Scientist: How does a small protein get a specific grip on a surface made mostly of nonpolar helical side chains, with few polar groups to set its position? That is the problem at this site on a DUF1440 domain-containing protein from a Thermoleophilaceae bacterium.

The target sequence is: MGSSSVTPLGAVGRGLVAGAIGTAVMTAYQMAVQKARGGGSSNVPGEVGKRVIEGVFDRSTPEGIEEKLTMPVHILYGTGWGAVYGLVHSSLGPGHLRHGLVFGTAVWASGMVQLPAMKLAPPVWQMPPKEIPVDLSYHLVYGLGVAAGYAAVGR

The starting minibinder, with 67 residues in three helices, is: LEPFILNFLLGIKFIRYLSAKLDGDEEAREEALEEILRITFEIVSKQQGEEEGREFAANLKAYIEAQ

Folding the sequences together gives this model.
């Protein structure tokens, strides 16, 4: 019998694991691309974390803290999106490929609003055209990793 | 904390938009787009101001429709 009953909490937990897997795959891909292209890494995730800490605790943070926060915030953000994936995955349509591509694109698009709103990145219409497909590819890899991880953990 | 909640909700609306576009459901796609723009306005307005929120949402709409 192929019917499965998934509680919201079970989907969230499975999604969190899937998000961590997707984050790991995305991170490895980013590192490989950055090495091949000779580019440096970004501290934008650490800047987001710094602003959250400063806003929540109403105090300044040490200089350079954003470099130390980047990986923890990157991991938390990607894992957190995994919970969202778990809650909505049935709405993504058939197939792992579609699930991953739709989800990854949506996460990317949402970030294209949030980061400019925080003045941490230009709006997409002001980005160098060459950077758009590279950044999107990172998130597509993330989305595919999440979809595959979700299927693997639950099945 | 509230900006991240809106960010996740925005992602869900983008999921709906993309799914509707792939399914050819024009009505659902337009409905999702309106929700995307509404949430975008709120995110930007809360952080930059109402005029900036309107401008950003208008530019986003134009960008999405050009794709």
């Amino acid at each position: 019998m192929g019917s499965s009953s998934v509680t919201p909490l079970g989907a969230v937990g499975r999604g969190l694991v899937a998000g961590a897997i997707g984050t790991a795959v995305m991170t490895a891909y980013q590192m490989a691309v950055q090495k091949a292209r000779g580019g440096g890494s970004s501290n934008v995730p650490g800047e987001v974390g710094k602003r959250v800490i400063e806003g929540v605790f109403d105090r300044s943070t040490p200089e350079g803290i954003e470099e130390k926060l980047t990986m923890p915030v990157h991991i938390l953000y990607g894992t957190g999106w995994g919970a969202v994936y778990g809650l909505v995955h049935s709405s993504l349509g058939p197939g792992h490929l579609r699930h991953g591509l739709v989800f990854g694109t949506a996460v990317w698009a949402s970030g294209m609003v949030q980061l400019p709103a925080m003045k941490l990145a230009p709006p997409v219409w002001q980005m160098p055209p060459k950077e758009i497909p590279v950044d999107l590819s990172y998130h597509l890899v993330y989305g595919l990793g999440v979809a595959a991880g979700y299927a693997a953990v639950g099945r | 904390l509230e900006p991240f909640i809106l960010n996740f909700l925005l992602g869900i609306k983008f999921i709906r938009y993309l799914s509707a576009k792939l399914d050819g459901d024009e009505e659902a796609r337009e409905e999702a787009l309106e929700e995307i723009l509404r949430i975008t306005f709120e995110i930007v307005s809360k952080q930059q101001g109402e005029e900036e929120g309107r401008e950003f949402a208008a530019n986003l709409k134009a960008y999405i429709e050009a794709q």

Colleague: Every structure and outcome we discuss is a computed prediction, with no experimental check behind it. Each mutant is built from the current lead and compared with it, beginning with the starting design.

Scientist: In the binder's first helix, I12 rests against the target's V84. What does I12V do?

Colleague: The calculation has no real preference, so I12 stays. Valine, one carbon smaller, only grazes target V84 and V88, which suggests that close packing here contributes little.

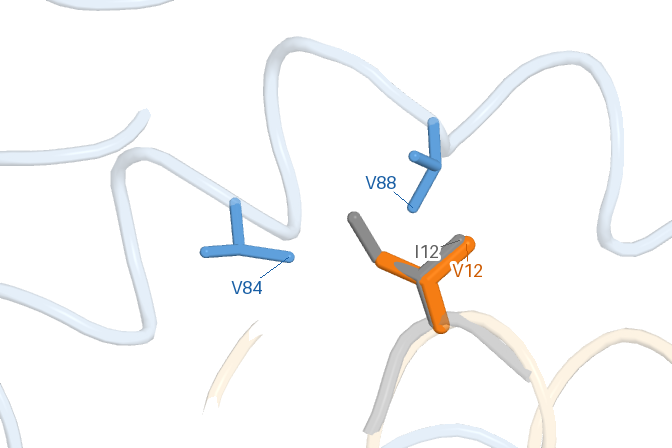
I12V beside target V84 and V88, with the old side chain gray, the new one orange and target residues blue. Each close-up shows one of several predicted models, with close polar atoms joined by dashes; the discussion ignores those that don't recur across predictions.

Scientist: Binder Y63, in the third helix, lies against target V124 and W125. How about Y63V?

Colleague: It comes out about even and is not kept. Valine retains W125 but loses V124, so an aromatic ring seems dispensable here.

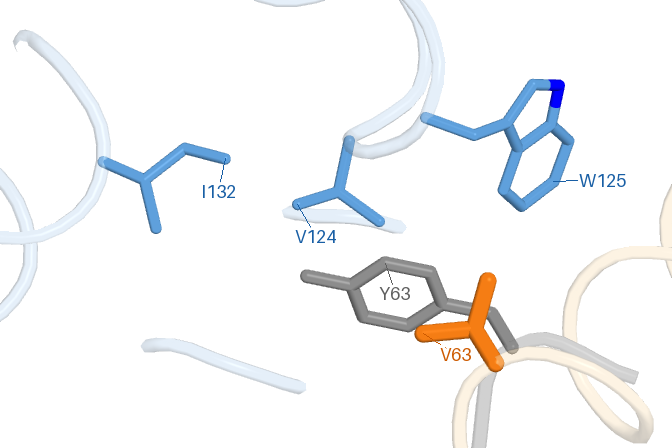
Y63V with target V124, W125 and I132.

Scientist: One turn away, binder N59 also touches target W125. And N59F?

Colleague: The calculation is indifferent, and N59 remains. Phenylalanine meets the same tryptophan, but pairing aromatic rings brings no evident benefit.

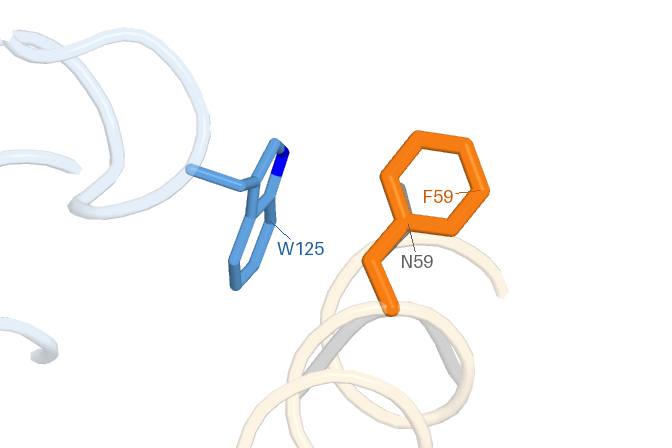
N59F next to target W125.

Scientist: In the first helix, the backbone of binder S19 hydrogen-bonds to target R98. What happens with S19E?

Colleague: It roughly ties with the current lead and is set aside. Glutamate forms a salt bridge with R98, touches target L92 and hydrogen-bonds to the backbone of target G93. Binder I12 gains target V88, while binder I15 trades L92 for target V102. The cost of stripping water from a carboxylate may offset its new bonds.

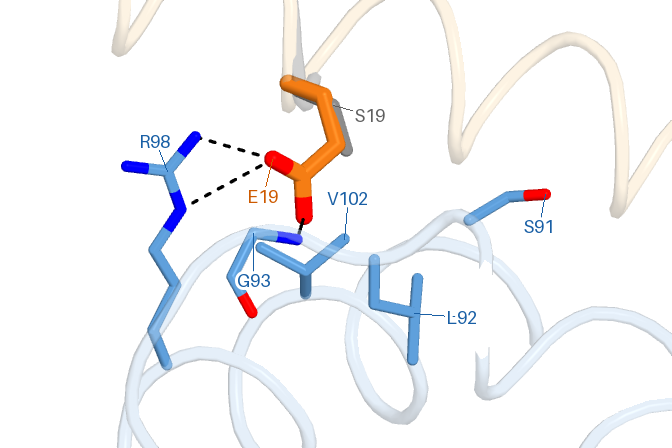
S19E among target S91, L92, G93, R98 and V102.

Scientist: Next door, binder L18 sits on target V102, T105 and A106. Does L18M matter?

Colleague: Not appreciably, so leucine stays. Methionine covers the same residues, and binder I15 picks up V102. The patch appears to accept either nonpolar shape.

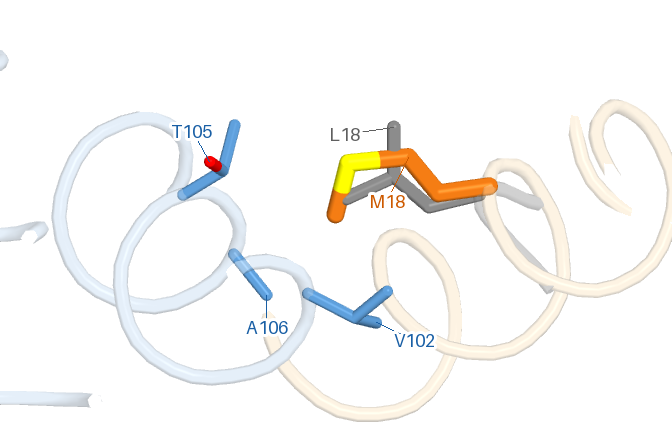
L18M against target V102, T105 and A106.

Scientist: Now take S19F, D23T and Q47V together. Binder S19 has its backbone bond to target R98, binder D23 forms a salt bridge with that arginine, and Q47, in the binder's second helix, touches target A117.

Colleague: This mutant is disfavored by the calculation and dropped. F19 contacts target L92, which binder I15 loses, V47 keeps A117, and T23 has no lasting partner. Losing the polar links to R98 is a plausible cause, but the replacements cannot be judged separately.

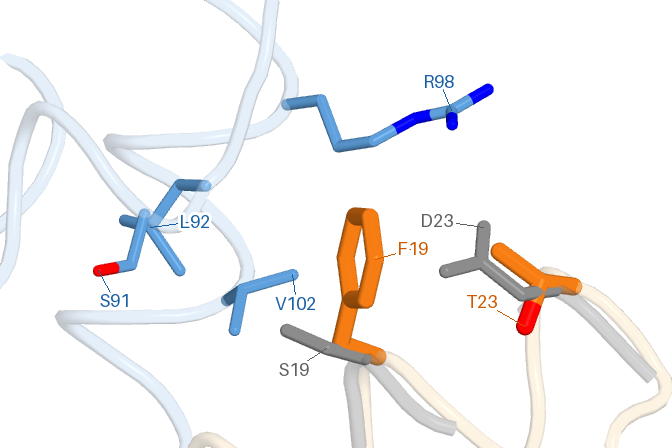
S19F and D23T with target S91, L92, R98 and V102.

Scientist: What about I5F, I15M and Y63W together? In the binder's first helix, I5 has no consistent partner and I15 touches target L92 and A106. Binder Y63 lies on target V124 and W125.

Colleague: The calculation favors this mutant, which becomes the current lead. M15 keeps L92 and A106 and also reaches target W81, V102 and F103. F5 remains unengaged, W63 keeps the same partners, and binder N7 loses a backbone hydrogen bond to target S110. Flexible methionine may fit this nonpolar patch better than branched isoleucine, though the credit belongs to the set.

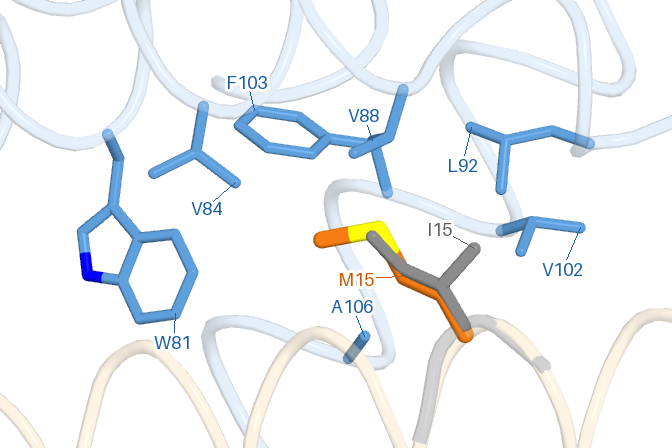
I15M among target W81, V84, V88, L92, V102, F103 and A106.

Scientist: Binder L10, in the first helix, meets target S110 and V113. How does L10F fare?

Colleague: It is disfavored by the calculation, so L10 stays. The ring adds target A109, but binder F14, M15 and L18 lose target S110, W81 and A106, respectively. The extra bulk probably disturbs how the rest of the helix sits.

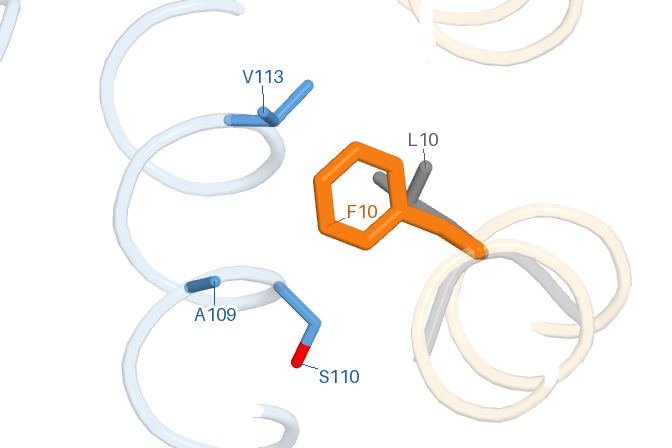
L10F against target A109, S110 and V113.

Scientist: A turn along, binder F14 covers target A106, A109 and S110. And F14W?

Colleague: There is little difference, and F14 is retained. Tryptophan covers the same small residues. The backbone of binder G11 gains a hydrogen bond to S110, while binder M15 loses target W81. There seems to be room for a larger ring, but no reward.

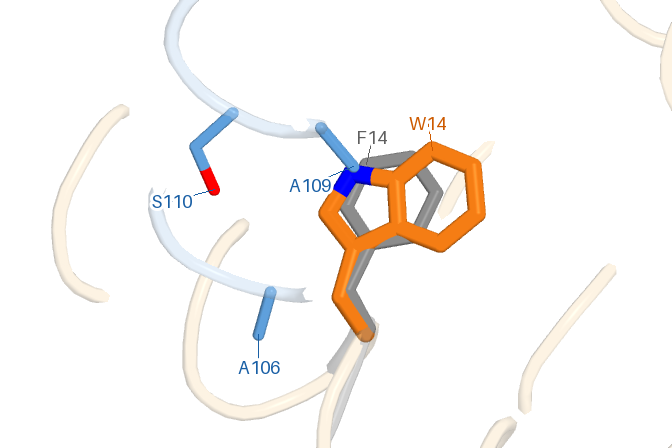
F14W over target A106, A109 and S110.

Scientist: In the second helix, binder Q48 hydrogen-bonds to the target backbone at P116 and A117 and touches K119. What of Q48L?

Colleague: The two come out about level, so Q48 stays. Leucine gives up the hydrogen bonds and leans on A117 and K119, and binder M15 again loses target W81. Nonpolar contact may compensate for the missing bonds.

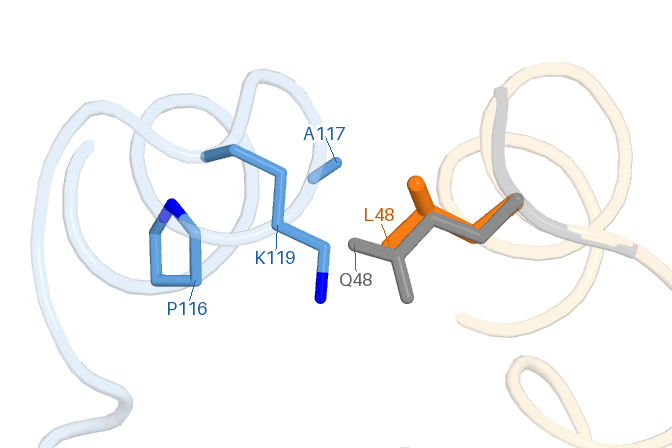
Q48L near target P116, A117 and K119.

Scientist: Binder F8, early in the first helix, lies across target G80, W81 and V84. What does F8P do?

Colleague: It is favored by the calculation and joins the current lead. Proline only brushes W81, while binder N7 loses target Q114 and binder M15 loses W81, so the contacts do not explain the gain. Proline restricts the backbone and lacks an amide hydrogen, so it might reshape the start of the helix.

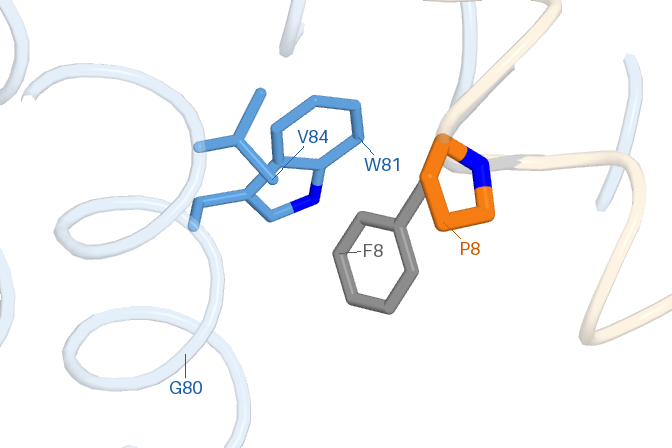
F8P beside target G80, W81 and V84.

Scientist: Its neighbor, binder N7, now hydrogen-bonds to target Y77. How about N7E?

Colleague: The calculation disfavors it, and N7 remains. Yet glutamate hydrogen-bonds to target Y77 and Q114 and lies against both. The backbones of binder P3 and G11 also bond to target Q114 and S110, respectively, and binder I43 reaches Q114. Partly burying a negative charge may cost more than these contacts return.

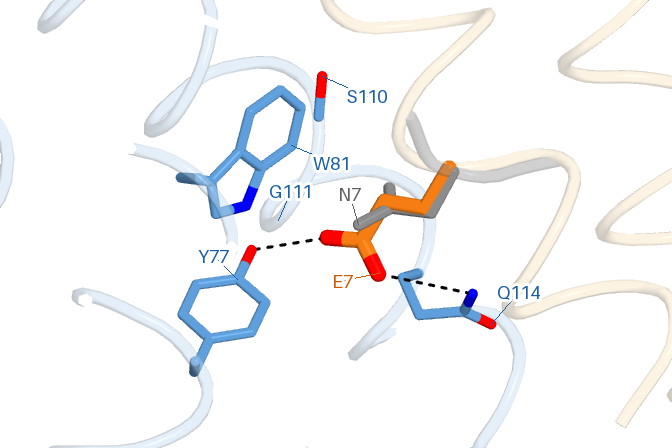
N7E among target Y77, W81, S110, G111 and Q114.

Scientist: Consider L1V, N7S and L18I together. L1, in the binder's opening loop, touches target V56, binder N7 bonds to target Y77, and binder L18 covers target V102, T105 and A106.

Colleague: The net effect is about neutral, and none is carried forward. V1 loses regular contact, S7 only skims target Y77, W81, S110 and Q114, and I18 keeps leucine's partners. The Y77 bond may be dispensable, although opposing effects could be cancelling.

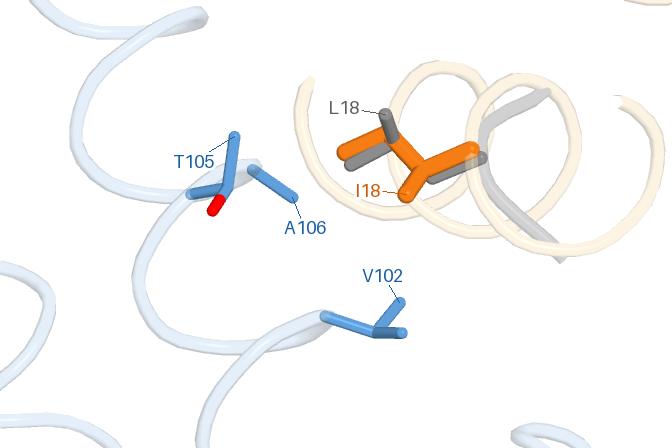
L18I against target V102, T105 and A106.

Scientist: Back to binder L10, on target S110 and V113. What happens with L10Y?

Colleague: It is strongly disfavored by the calculation, so leucine stays. Tyrosine touches the same residues, so contacts alone do not account for the drop. Taken with L10F, it suggests that aromatic rings fit poorly here, perhaps with a further penalty for burying an unpaired hydroxyl.

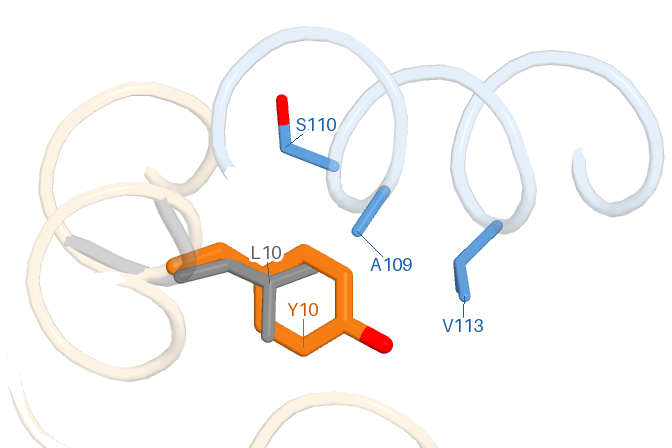
L10Y with target A109, S110 and V113.

Scientist: Binder P8 makes only glancing contact with target W81. And P8Q?

Colleague: That replacement is disfavored by the calculation, and proline is kept. Glutamine settles against W81 and binder N7 regains target Q114, while binder M15 loses target V88. Both phenylalanine and glutamine make fuller contact than proline yet fare worse, which points to its compactness or its backbone geometry.

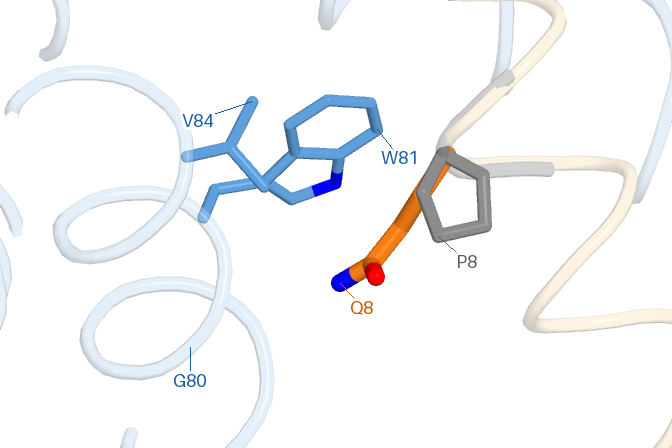
P8Q near target G80, W81 and V84.

Scientist: At the binder's tip, L1 touches target V56. What does L1K do?

Colleague: The calculation favors it, making this the current lead. Lysine has no stable partner on the target, but binder L6 now meets target Y77, G80 and W81. The benefit may be indirect, with a water-loving residue letting this end of the binder settle differently.

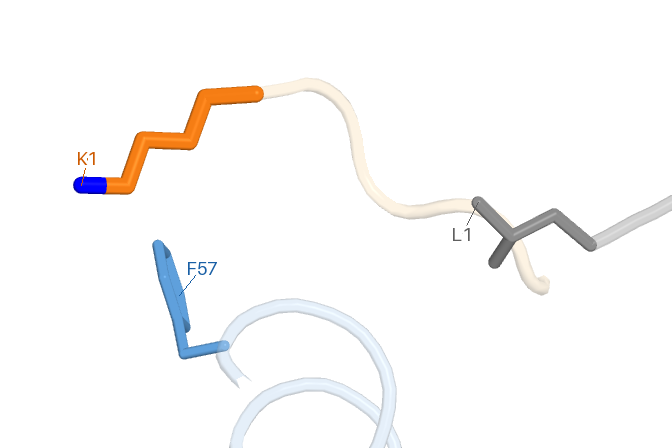
L1K with target F57, the old binder overlaid on the new pose.

Scientist: Binder Q47, in the second helix, rests on target A117. How does Q47Y fare?

Colleague: It is favored by the calculation and enters the current lead. Tyrosine keeps A117, reaches target M118 and hydrogen-bonds to target Q114. Binder E2 gains target V56 and binder F4 gains target V48 and Y77, while binder L6 loses its recent contacts. A ring with a polar tip plausibly suits this mixed surface, though the shift elsewhere may contribute.

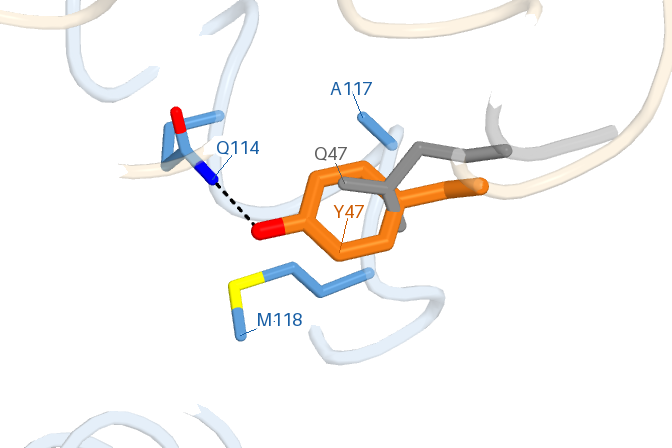
Q47Y with target Q114, A117 and M118.

Scientist: Binder W63 lies on target V124 and W125. What about W63Y, which restores the starting residue?

Colleague: The calculation hardly distinguishes them, so W63 stays. Tyrosine has the same partners. This suggests that the earlier combined gain owes more to I15M, I5F or both than to Y63W.

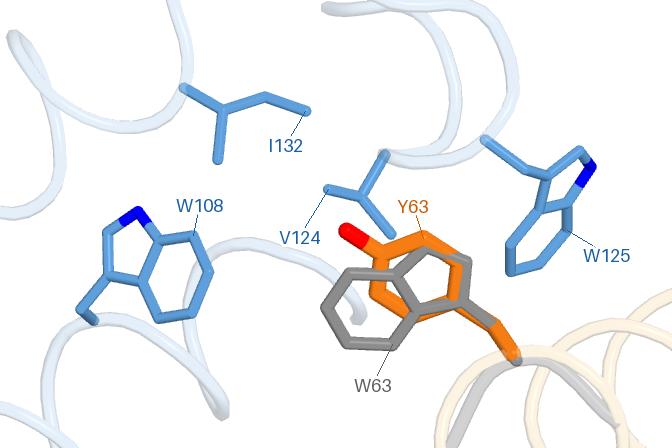
W63Y among target W108, V124, W125 and I132.

Scientist: Which design is best overall?

Colleague: The one carrying L1K, I5F, F8P, I15M, Q47Y and Y63W. The calculation strongly favors it over the start, and its interface is predicted with confidence.

Its sequence is: KEPFFLNPLLGIKFMRYLSAKLDGDEEAREEALEEILRITFEIVSKYQGEEEGREFAANLKAWIEAQ

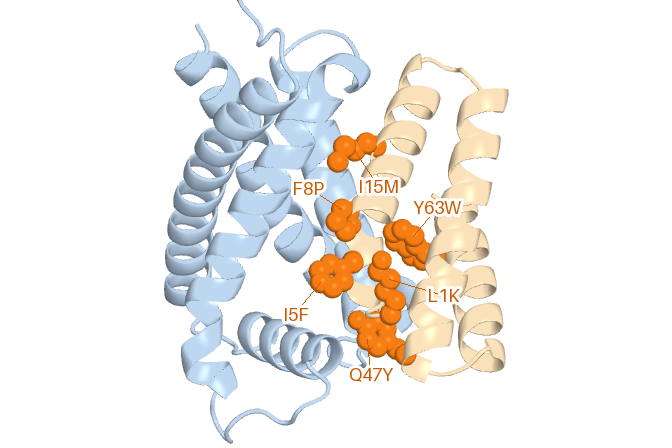
The final complex, with the target pale blue, the binder pale orange and side chains that differ from the start as orange spheres.

Scientist: So what does this target want from a binder?

Colleague: The predictions favor a largely nonpolar face on the binder's first helix. F4 covers target V48 and V52, and position 10 prefers leucine to phenylalanine or tyrosine against target S110 and V113. Phenylalanine or tryptophan serves at 14, and leucine or methionine at 18. Methionine at 15 reaches toward target W81 and F103, though it is supported only as part of a set. Polar links flank this face, from binder N7 to target Y77 and S110, and from binder S19 and D23 to target R98. Lysine at 1 and proline at 8 are favored despite little or no direct contact.

On the binder's other helices, the predictions favor tyrosine at 47, spanning target Q114, A117 and M118. Binder F56, N59, L60 and W63 gather around target W125, with positions 59 and 63 tolerating the alternatives tried.

They argue against an aromatic ring at binder position 10, especially tyrosine, against glutamate at 7 or glutamine at 8, and against the combined replacement that removes the polar links to target R98. Added contacts alone do not guarantee better predicted binding, since a side chain also has to suit the space and polarity around it.